Designing a minibinder for ribosomal protein uL22

The binder covers a patch of helices and loops on large ribosomal subunit protein uL22 from a Planctomycetota bacterium. This surface combines an arginine-rich stretch, a helix bearing aspartates and asparagines, and a small hydrophobic area.

Target sequence: MEFRASHRYARMAVRKARRVIDQVRGKTVNQALDTLDNDRHRAARSIAKVLRSAVANALQNPGVRPNRLVVSEAYCNEGPVLQKRMRFRPSSMGRALPFRRRTCHIHIKIQDPELRDAASPVEPVESATTPETNDS

Starting binder, a 93-residue helical protein: DDDDDDDEEDELILKKMSDEILLLALKIVIKVMKLRKKASKMFDEIEEELDKNKENGKAEVFKQRTELAEIIRPYSDSYYKLIMKEIKKRENQ

Predicted complex (target, then binder):
């Protein structure tokens, strides 16, 4: 069972975001967040927010356990350069340099590898999504 | 484009600190980093106990873990590294 979150137009260069997001791929959600929370840079904060959004989506499903969630995909795509400031030298500001703001798109997928469909090869049930609790 | 603006602002602030204040900032960050590790272990244990018993409260524990992490984020390994960089700079000067 997989859960996703993304953040488009994150205000950071894709190279910076990739250095951070590569550290979390394959870790449990808690290990990944511990890593990201120990880094005060904006890239780590943004990636942590996306990861927490994916976990929030996951926790809406019964049976999902946050200590079992793993970051199965984590990547950043290059985004557009946003907002060039093109200004002459105004008399009050002196010479203002144009700046370029690079963006990226952050994508995270988490999964609970133990929360696969409950249908095992030895249990021929019609639907893996039905509750299997037998009460008497 | 990959030199961090955040580091530049923090480095300027650290440069203005007296030696005494800079060393105090170092002590504070070290203490917070140790407490961060303890808190992580405590949350891991709480989540494992919930897993063993039932899933009750899992979302609330995760929320509390997140809120603590946001409160202490400024006192991190990356800030410690900036403080140590400034200390080494002063020792070489």
């Amino acid at each position: 069972m997989e859960f996703r979150a993304s953040h488009r137009y994150a205000r950071m260069a894709v190279r910076k975001a990739r250095r951070v997001i590569d550290q979390v791929r394959g870790k449990t959600v808690n290990q990944a967040l511990d890593t990201l929370d120990n880094d005060r840079h904006r890239a780590a904060r943004s990636i942590a927010k996306v990861l927490r959004s994916a976990v929030a989506n996951a926790l809406q499903n019964p049976g999902v356990r946050p200590n079992r969630l793993v970051v199965s995909e984590a990547y950043c795509n290059e985004g557009p350069v946003l907002q060039k400031r093109m200004r002459f030298r105004p008399s009050s500001m002196g010479r203002a340099l144009p700046f370029r703001r690079r963006t990226c798109h952050i994508h995270i997928k988490i999964q609970d590898p133990e929360l696969r469909d409950a249908a095992s090869p030895v249990e021929p049930v019609e639907s893996a999504t039905t509750p299997e609790t037998n009460d008497s | 484009d990959d030199d961090d603006d955040d580091d530049e602002e923090d480095e300027l602030i650290l440069k203005k600190m007296s030696d005494e204040i800079l060393l105090l900032a170092l002590k504070i960050v070290i203490k917070v980093m140790k407490l961060r590790k303890k808190a992580s272990k405590m949350f891991d244990e709480i989540e494992e106990e919930l897993d063993k018993n039932k899933e009750n409260g899992k979302a609330e524990v995760f929320k509390q873990r997140t809120e603590l992490a946001e409160i202490i984020r400024p006192y991190s390994d990356s800030y410690y590294k900036l403080i140590m960089k400034e200390i080494k700079k002063r020792e070489n000067q």

Structures and outcomes here are all computed predictions, with nothing measured in a laboratory. Mutations are always in the binder, and each variant is built from and compared with the best design so far.

Problem: Asp10 forms a salt bridge with target Arg40, and Ser78 hydrogen-bonds to that arginine's backbone. What follows from Asp10 to Ser with Ser78 to Asn?

Solution: The pair is predicted to be harmful. Ser10 offers only a hydrogen bond and Asn78 hardly reaches the target, suggesting a looser hold on Arg40.

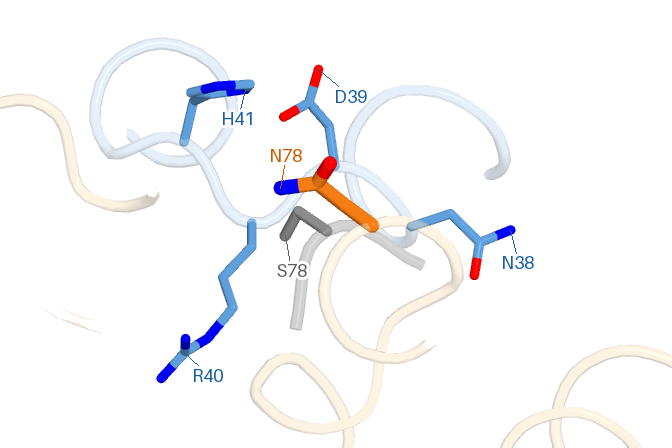
Ser78 to Asn near target Arg40 and His41, with the old side chain gray, the new one orange and target residues blue. In every panel, a dashed line is a polar contact in that particular model; the description keeps to bonds found in a majority of the models.

Problem: Glu48 bonds to target Asn67 and Arg68, Glu55 has no regular partner, and Ser76 rests against target Asn38. What about Glu48 to Gly, Glu55 to Arg and Ser76 to Val?

Solution: These are predicted to diminish binding greatly, leaving no reliable docking arrangement. Glycine may destabilize its helix, or valine may crowd the loop.

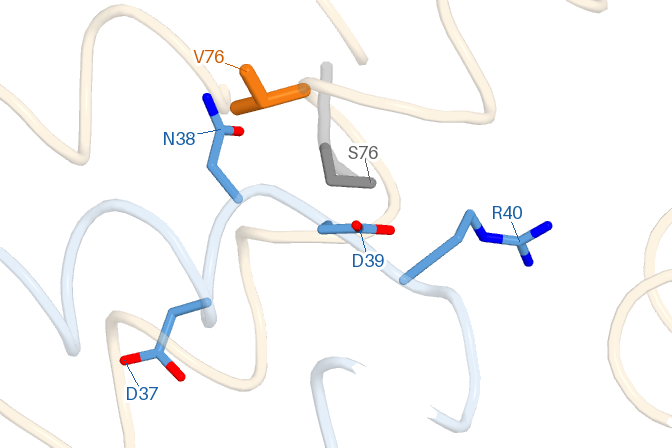
Ser76 to Val, overlaid on the earlier pose beside target Asn38.

Problem: Asp77's backbone bonds to target Asn38, and Tyr79 lies against target Arg40. How do Asp77 to Ser and Tyr79 to Trp fare?

Solution: They are predicted to diminish binding. Both keep their partners, though binder Asp6 loses its salt bridge to target Arg42. The local contacts offer no clear explanation.

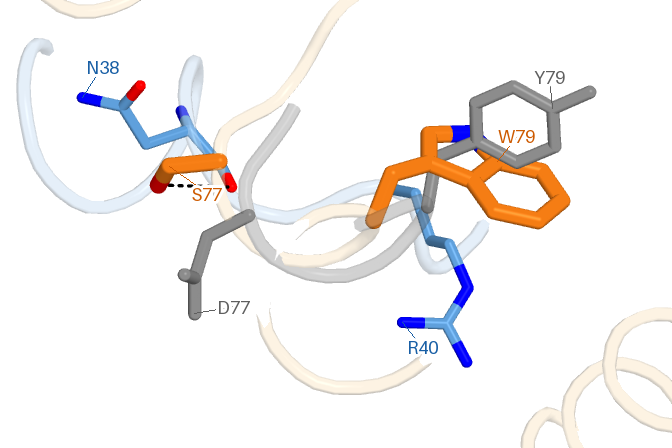
Asp77 to Ser and Tyr79 to Trp, with target Asn38 and Arg40.

Problem: Lys58 lies across target Leu59, Val64 and Pro66, while Ser76 meets target Asn38. What do Lys58 to Trp and Ser76 to Gln do?

Solution: The predicted effect is very harmful. Gln76 adds contact with target Arg40, but Trp58 shifts away from Leu59, perhaps fitting the hydrophobic area poorly.

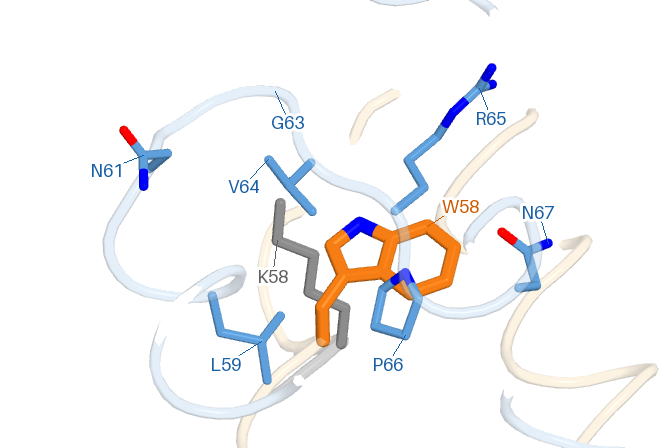
Lys58 to Trp near target Leu59 and Pro66.

Problem: Ser40 hydrogen-bonds to target Asp34, and Glu47 touches target Asn30 and Asn67. What comes of Ser40 to Lys with Glu47 to Ser?

Solution: Binding is predicted to diminish. Lys40 gains a salt bridge to Asp34, but Ser47 loses both partners, which may outweigh it.

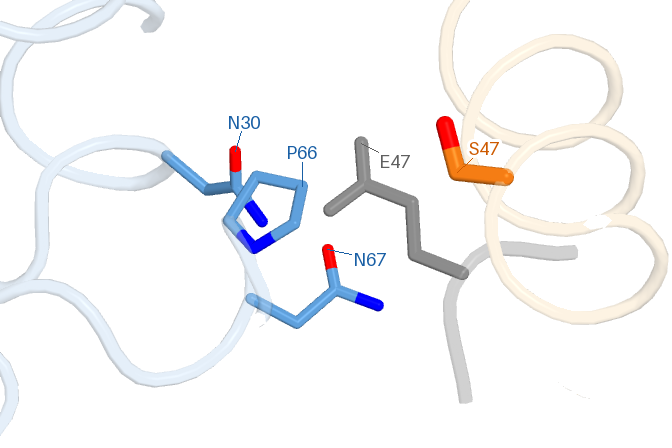
Glu47 to Ser beside target Asn30 and Asn67.

Problem: Asp10 and Tyr79 contact target Arg40, and Ala69 sits against target Asp37. What about Asp10 to Glu, Ala69 to Leu and Tyr79 to Thr?

Solution: This is predicted to be very harmful, and the binder cannot be placed with confidence. Leucine may be too bulky for alanine's space.

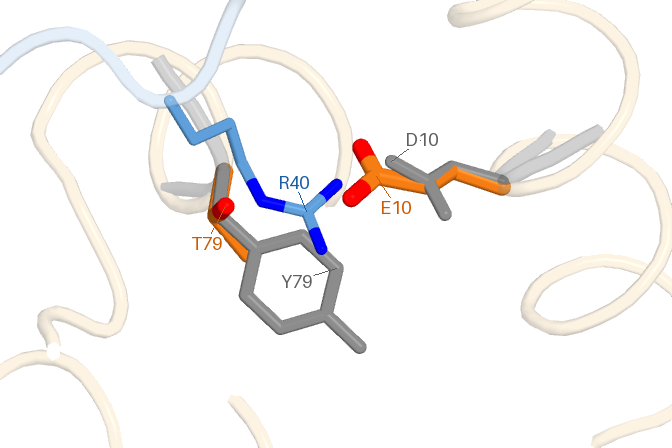
Asp10 to Glu and Tyr79 to Thr, overlaid on the earlier pose around target Arg40.

Problem: Asp6, in the first helix, bonds to target Arg42, while Lys52 makes no lasting contact. How do Asp6 to Glu and Lys52 to Glu fare?

Solution: They are predicted to boost binding, and both carry forward. Glu6 keeps those bonds and settles against target His41 and Arg42, while binder Asp2 also pairs with Arg42. Longer reach and added negative charge may both suit this basic surface.

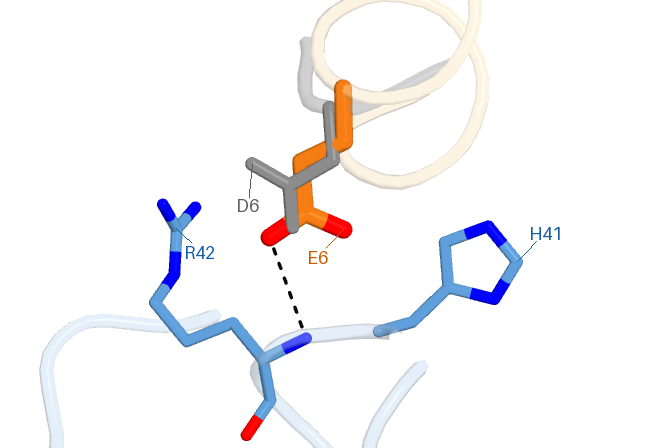
Asp6 to Glu with target His41 and Arg42.

Problem: Asp2 contacts target Lys16 and Arg42. Arg73, in the third helix, pairs with target Asp37 and bonds to the backbone of target Leu36 and Asp39. What follows from Asp2 to Ala with Arg73 to Ser?

Solution: Predicted binding diminishes sharply, with no dependable pose. Serine is probably too short for arginine's network, and alanine cannot form a salt bridge.

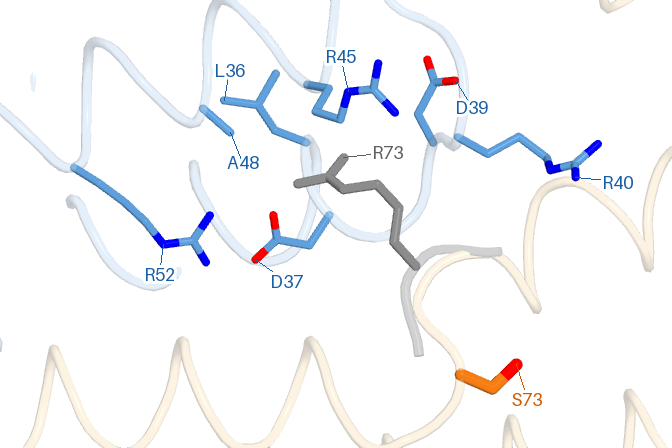
Arg73 to Ser, overlaid on the earlier pose near target Leu36, Asp37 and Asp39.

Problem: Asp44 grazes target Asn30, Phe62 covers target Leu33, Val55 and Leu59, and Arg73 holds its network. What about Asp44 to Glu, Phe62 to Asn and Arg73 to Glu?

Solution: The trio is predicted to be very harmful, and no convincing complex emerges. Lost hydrophobic contact and repulsion from target Asp37 are both plausible causes.

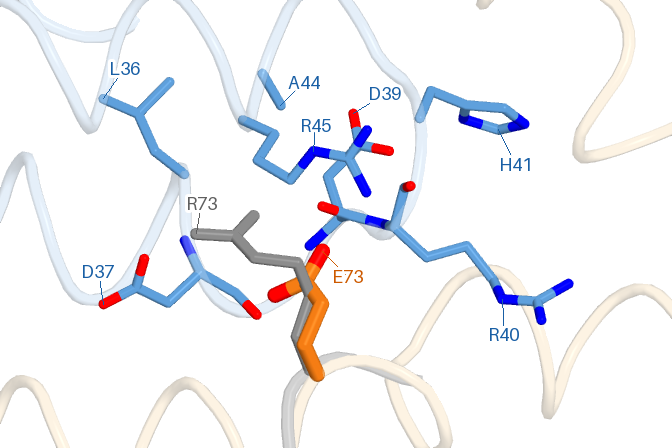
Arg73 to Glu, overlaid on the earlier pose near target Asp37 and Arg45.

Problem: Asp3 pairs with target Lys16, Glu47 touches target Asn30 and Asn67, and Lys58 now lies by target Arg65 and Pro66. What do Asp3 to Gln, Glu47 to Thr and Lys58 to Phe do?

Solution: Together they are predicted to be helpful, giving the best design so far. Gln3 stays on Lys16, Thr47 makes only glancing contact, and Phe58 covers target Leu59 and Pro66. Removing a positive charge beside target Arg65 may contribute.

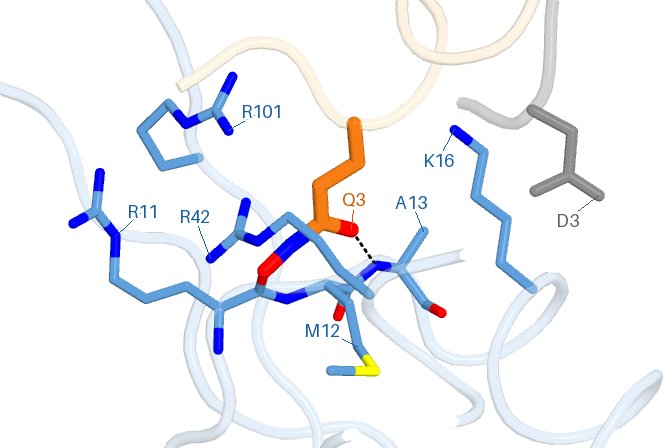
Asp3 to Gln near target Lys16, with the old binder overlaid on the new pose.

Problem: Arg73 still pairs with target Asp37, and Asp77's backbone bonds to target Asn38. What comes of Arg73 to His with Asp77 to Asn?

Solution: Binding is predicted to diminish greatly. Asn77 keeps its bond, whereas His73 bonds to target Arg40's backbone but loses Leu36, Asp37 and Asp39, making it the likelier cause.

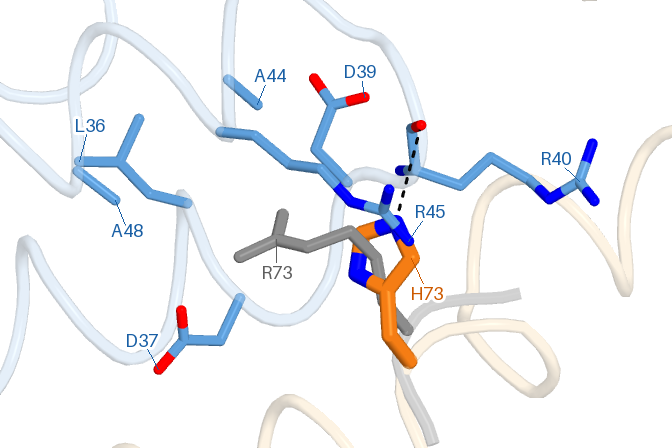
Arg73 to His among target Asp37, Arg40 and Arg45.

Problem: Asp44 sits near the like-charged target Asp34, Phe58 covers target Leu59 and Pro66, and Asp77 bonds to target Asn38. How do Asp44 to Asn, Phe58 to Lys and Asp77 to Ser fare?

Solution: This variant is predicted to boost binding, and all three mutations are kept. Asn44 bonds to target Asn30 and Asn67, Lys58 retains phenylalanine's partners and bonds to target Val64's backbone, and Ser77 bonds more extensively to Asn38. Relief of repulsion plausibly helps. Ser77 also appears in an earlier harmful pair, so its own contribution is uncertain.

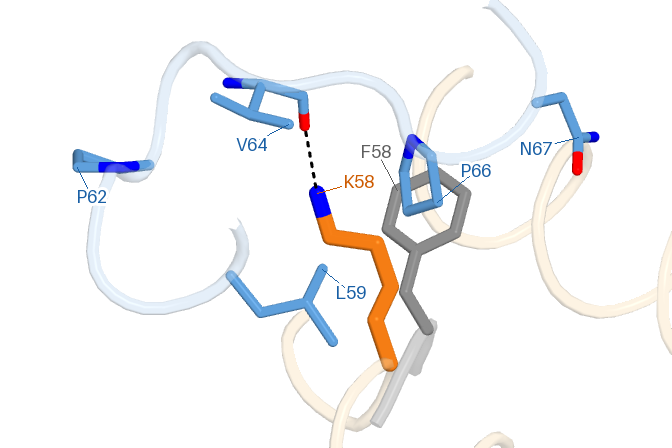
Phe58 to Lys beside target Leu59, Val64 and Pro66.

Problem: Ile13 has no regular partner, Ala59 brushes target Leu59, and Ser76 now hydrogen-bonds to target Arg40's backbone. What about Ile13 to Glu, Ala59 to Met and Ser76 to Ala?

Solution: The set is predicted to be harmful. Met59 rests on target Ala56 and Leu59, but Ala76 loses the hydrogen bond, which may matter more.

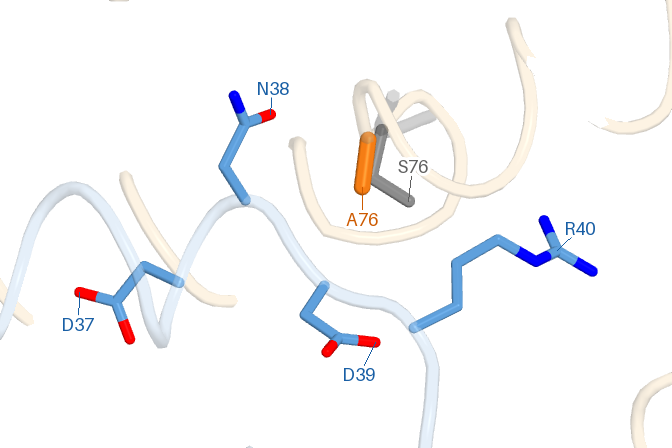
Ser76 to Ala near target Asn38, Asp39 and Arg40.

Problem: Thr47 now leans on target Pro66 and Asn67. What if Thr47 to Glu accompanies the same Ile13 to Glu and Ser76 to Ala?

Solution: Predicted binding diminishes steeply. Glu47 bonds to target Asn30, but binder Asn44 loses contacts and Ala76 again lacks its bond. Positions 44 and 47 may compete for Asn30.

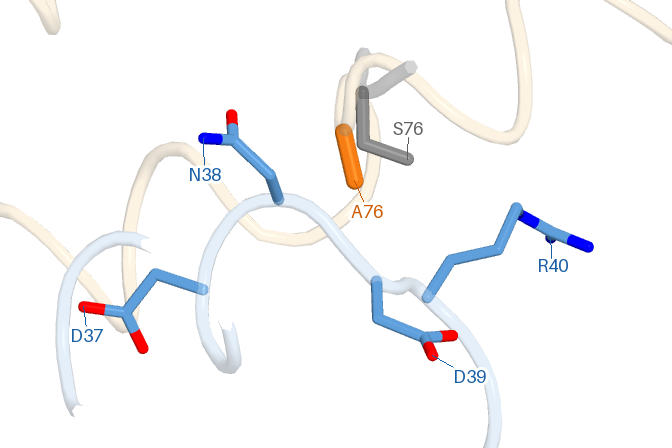
Ser76 to Ala beside target Asp37 through Arg40.

Problem: Asp2 touches target Lys16 and Arg42, Gln3 target Lys16 and His41, and Thr47 target Pro66 and Asn67. What follows from Asp2 to Glu, Gln3 to Asp and Thr47 to Met?

Solution: They are predicted to be harmless, changing little, and are not adopted. Glu2 and Asp3 only skim Lys16, while Met47 keeps Pro66, suggesting fairly tolerant positions.

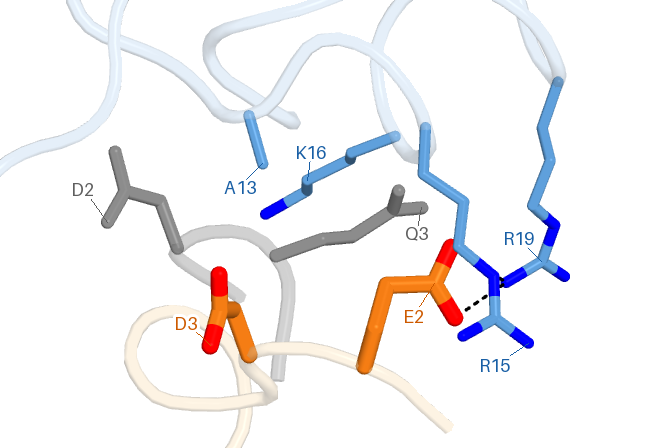
Gln3 to Asp and Asp2 to Glu near target Lys16, with the old binder overlaid on the new pose.

Problem: Glu6 contacts target His41 and Arg42, Arg36 bonds to target Asp37 and Asn38, and Glu52 grazes target Arg65. What do Glu6 to Lys, Arg36 to Lys and Glu52 to Met do?

Solution: They are predicted to be very harmful. Lys6 loses Arg42, probably through repulsion, Lys36 drops arginine's hydrogen bonds, and Met52 finds no partner.

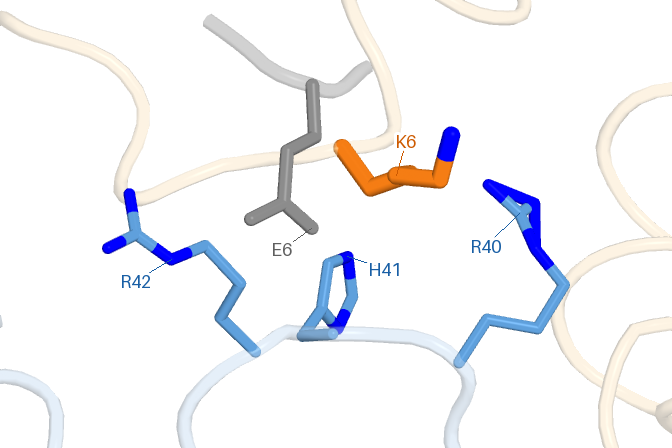
Glu6 to Lys with target His41 and Arg42.

Problem: Ser76 and Ser78 bond to target Arg40's backbone, and Tyr79 leans on that residue. How do Ser76 to Glu, Ser78 to Val and Tyr79 to Phe fare?

Solution: Binding is predicted to diminish greatly, and the binder's placement becomes uncertain. Removing both serine hydroxyls probably releases the target loop.

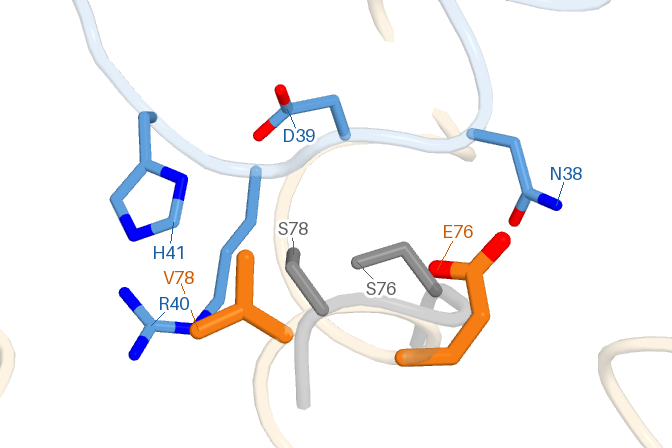
Ser78 to Val and Ser76 to Glu, overlaid on the earlier pose near target Arg40.

Problem: Binder Arg65 bonds to target Asn30 and Asp34, Ala69 meets target Asp37, and Ser76 holds target Arg40. What about Arg65 to Lys, Ala69 to Gly and Ser76 to Glu?

Solution: The predicted effect is very harmful, with no trustworthy pose. Lysine may miss arginine's bonds, glycine may loosen the helix, and glutamate may crowd the loop.

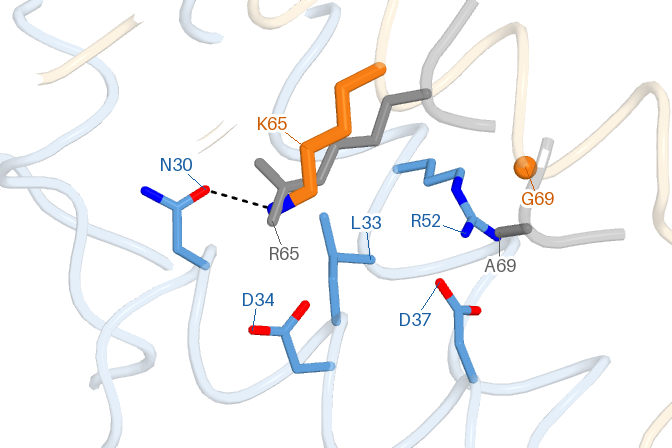
Arg65 to Lys and Ala69 to Gly near target Asn30, Asp34 and Asp37.

The best design overall, predicted to bind far better than the start, carries Asp3 to Gln, Asp6 to Glu, Asp44 to Asn, Glu47 to Thr, Lys52 to Glu and Asp77 to Ser, with position 58 back at lysine.

Final sequence: DDQDDEDEEDELILKKMSDEILLLALKIVIKVMKLRKKASKMFNEITEELDENKENGKAEVFKQRTELAEIIRPYSSSYYKLIMKEIKKRENQ

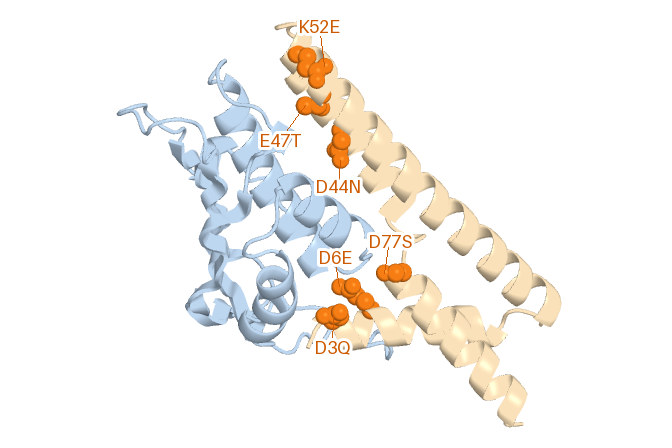
The whole final complex, with the target pale blue, the binder pale orange and side chains that differ from the start as orange spheres.

What does this target want? Because the mutations come in groups, each position's role is an inference. The predictions favor binder Arg73 reaching target Asp37 and the nearby backbone, and small hydroxyl side chains at binder positions 76 and 78 holding target Arg40's backbone. They favor acidic residues at binder positions 6 and 10 facing target Arg40 through Arg42, but neutral Asn44 near target Asp34. Binder Phe62 and Lys58 cover the hydrophobic area, while binder Arg36, Arg65 and little Ala69 meet the acidic helix. The predictions argue against replacing Arg73 or Ser76, placing positive charge at position 6, and adding bulk at position 69.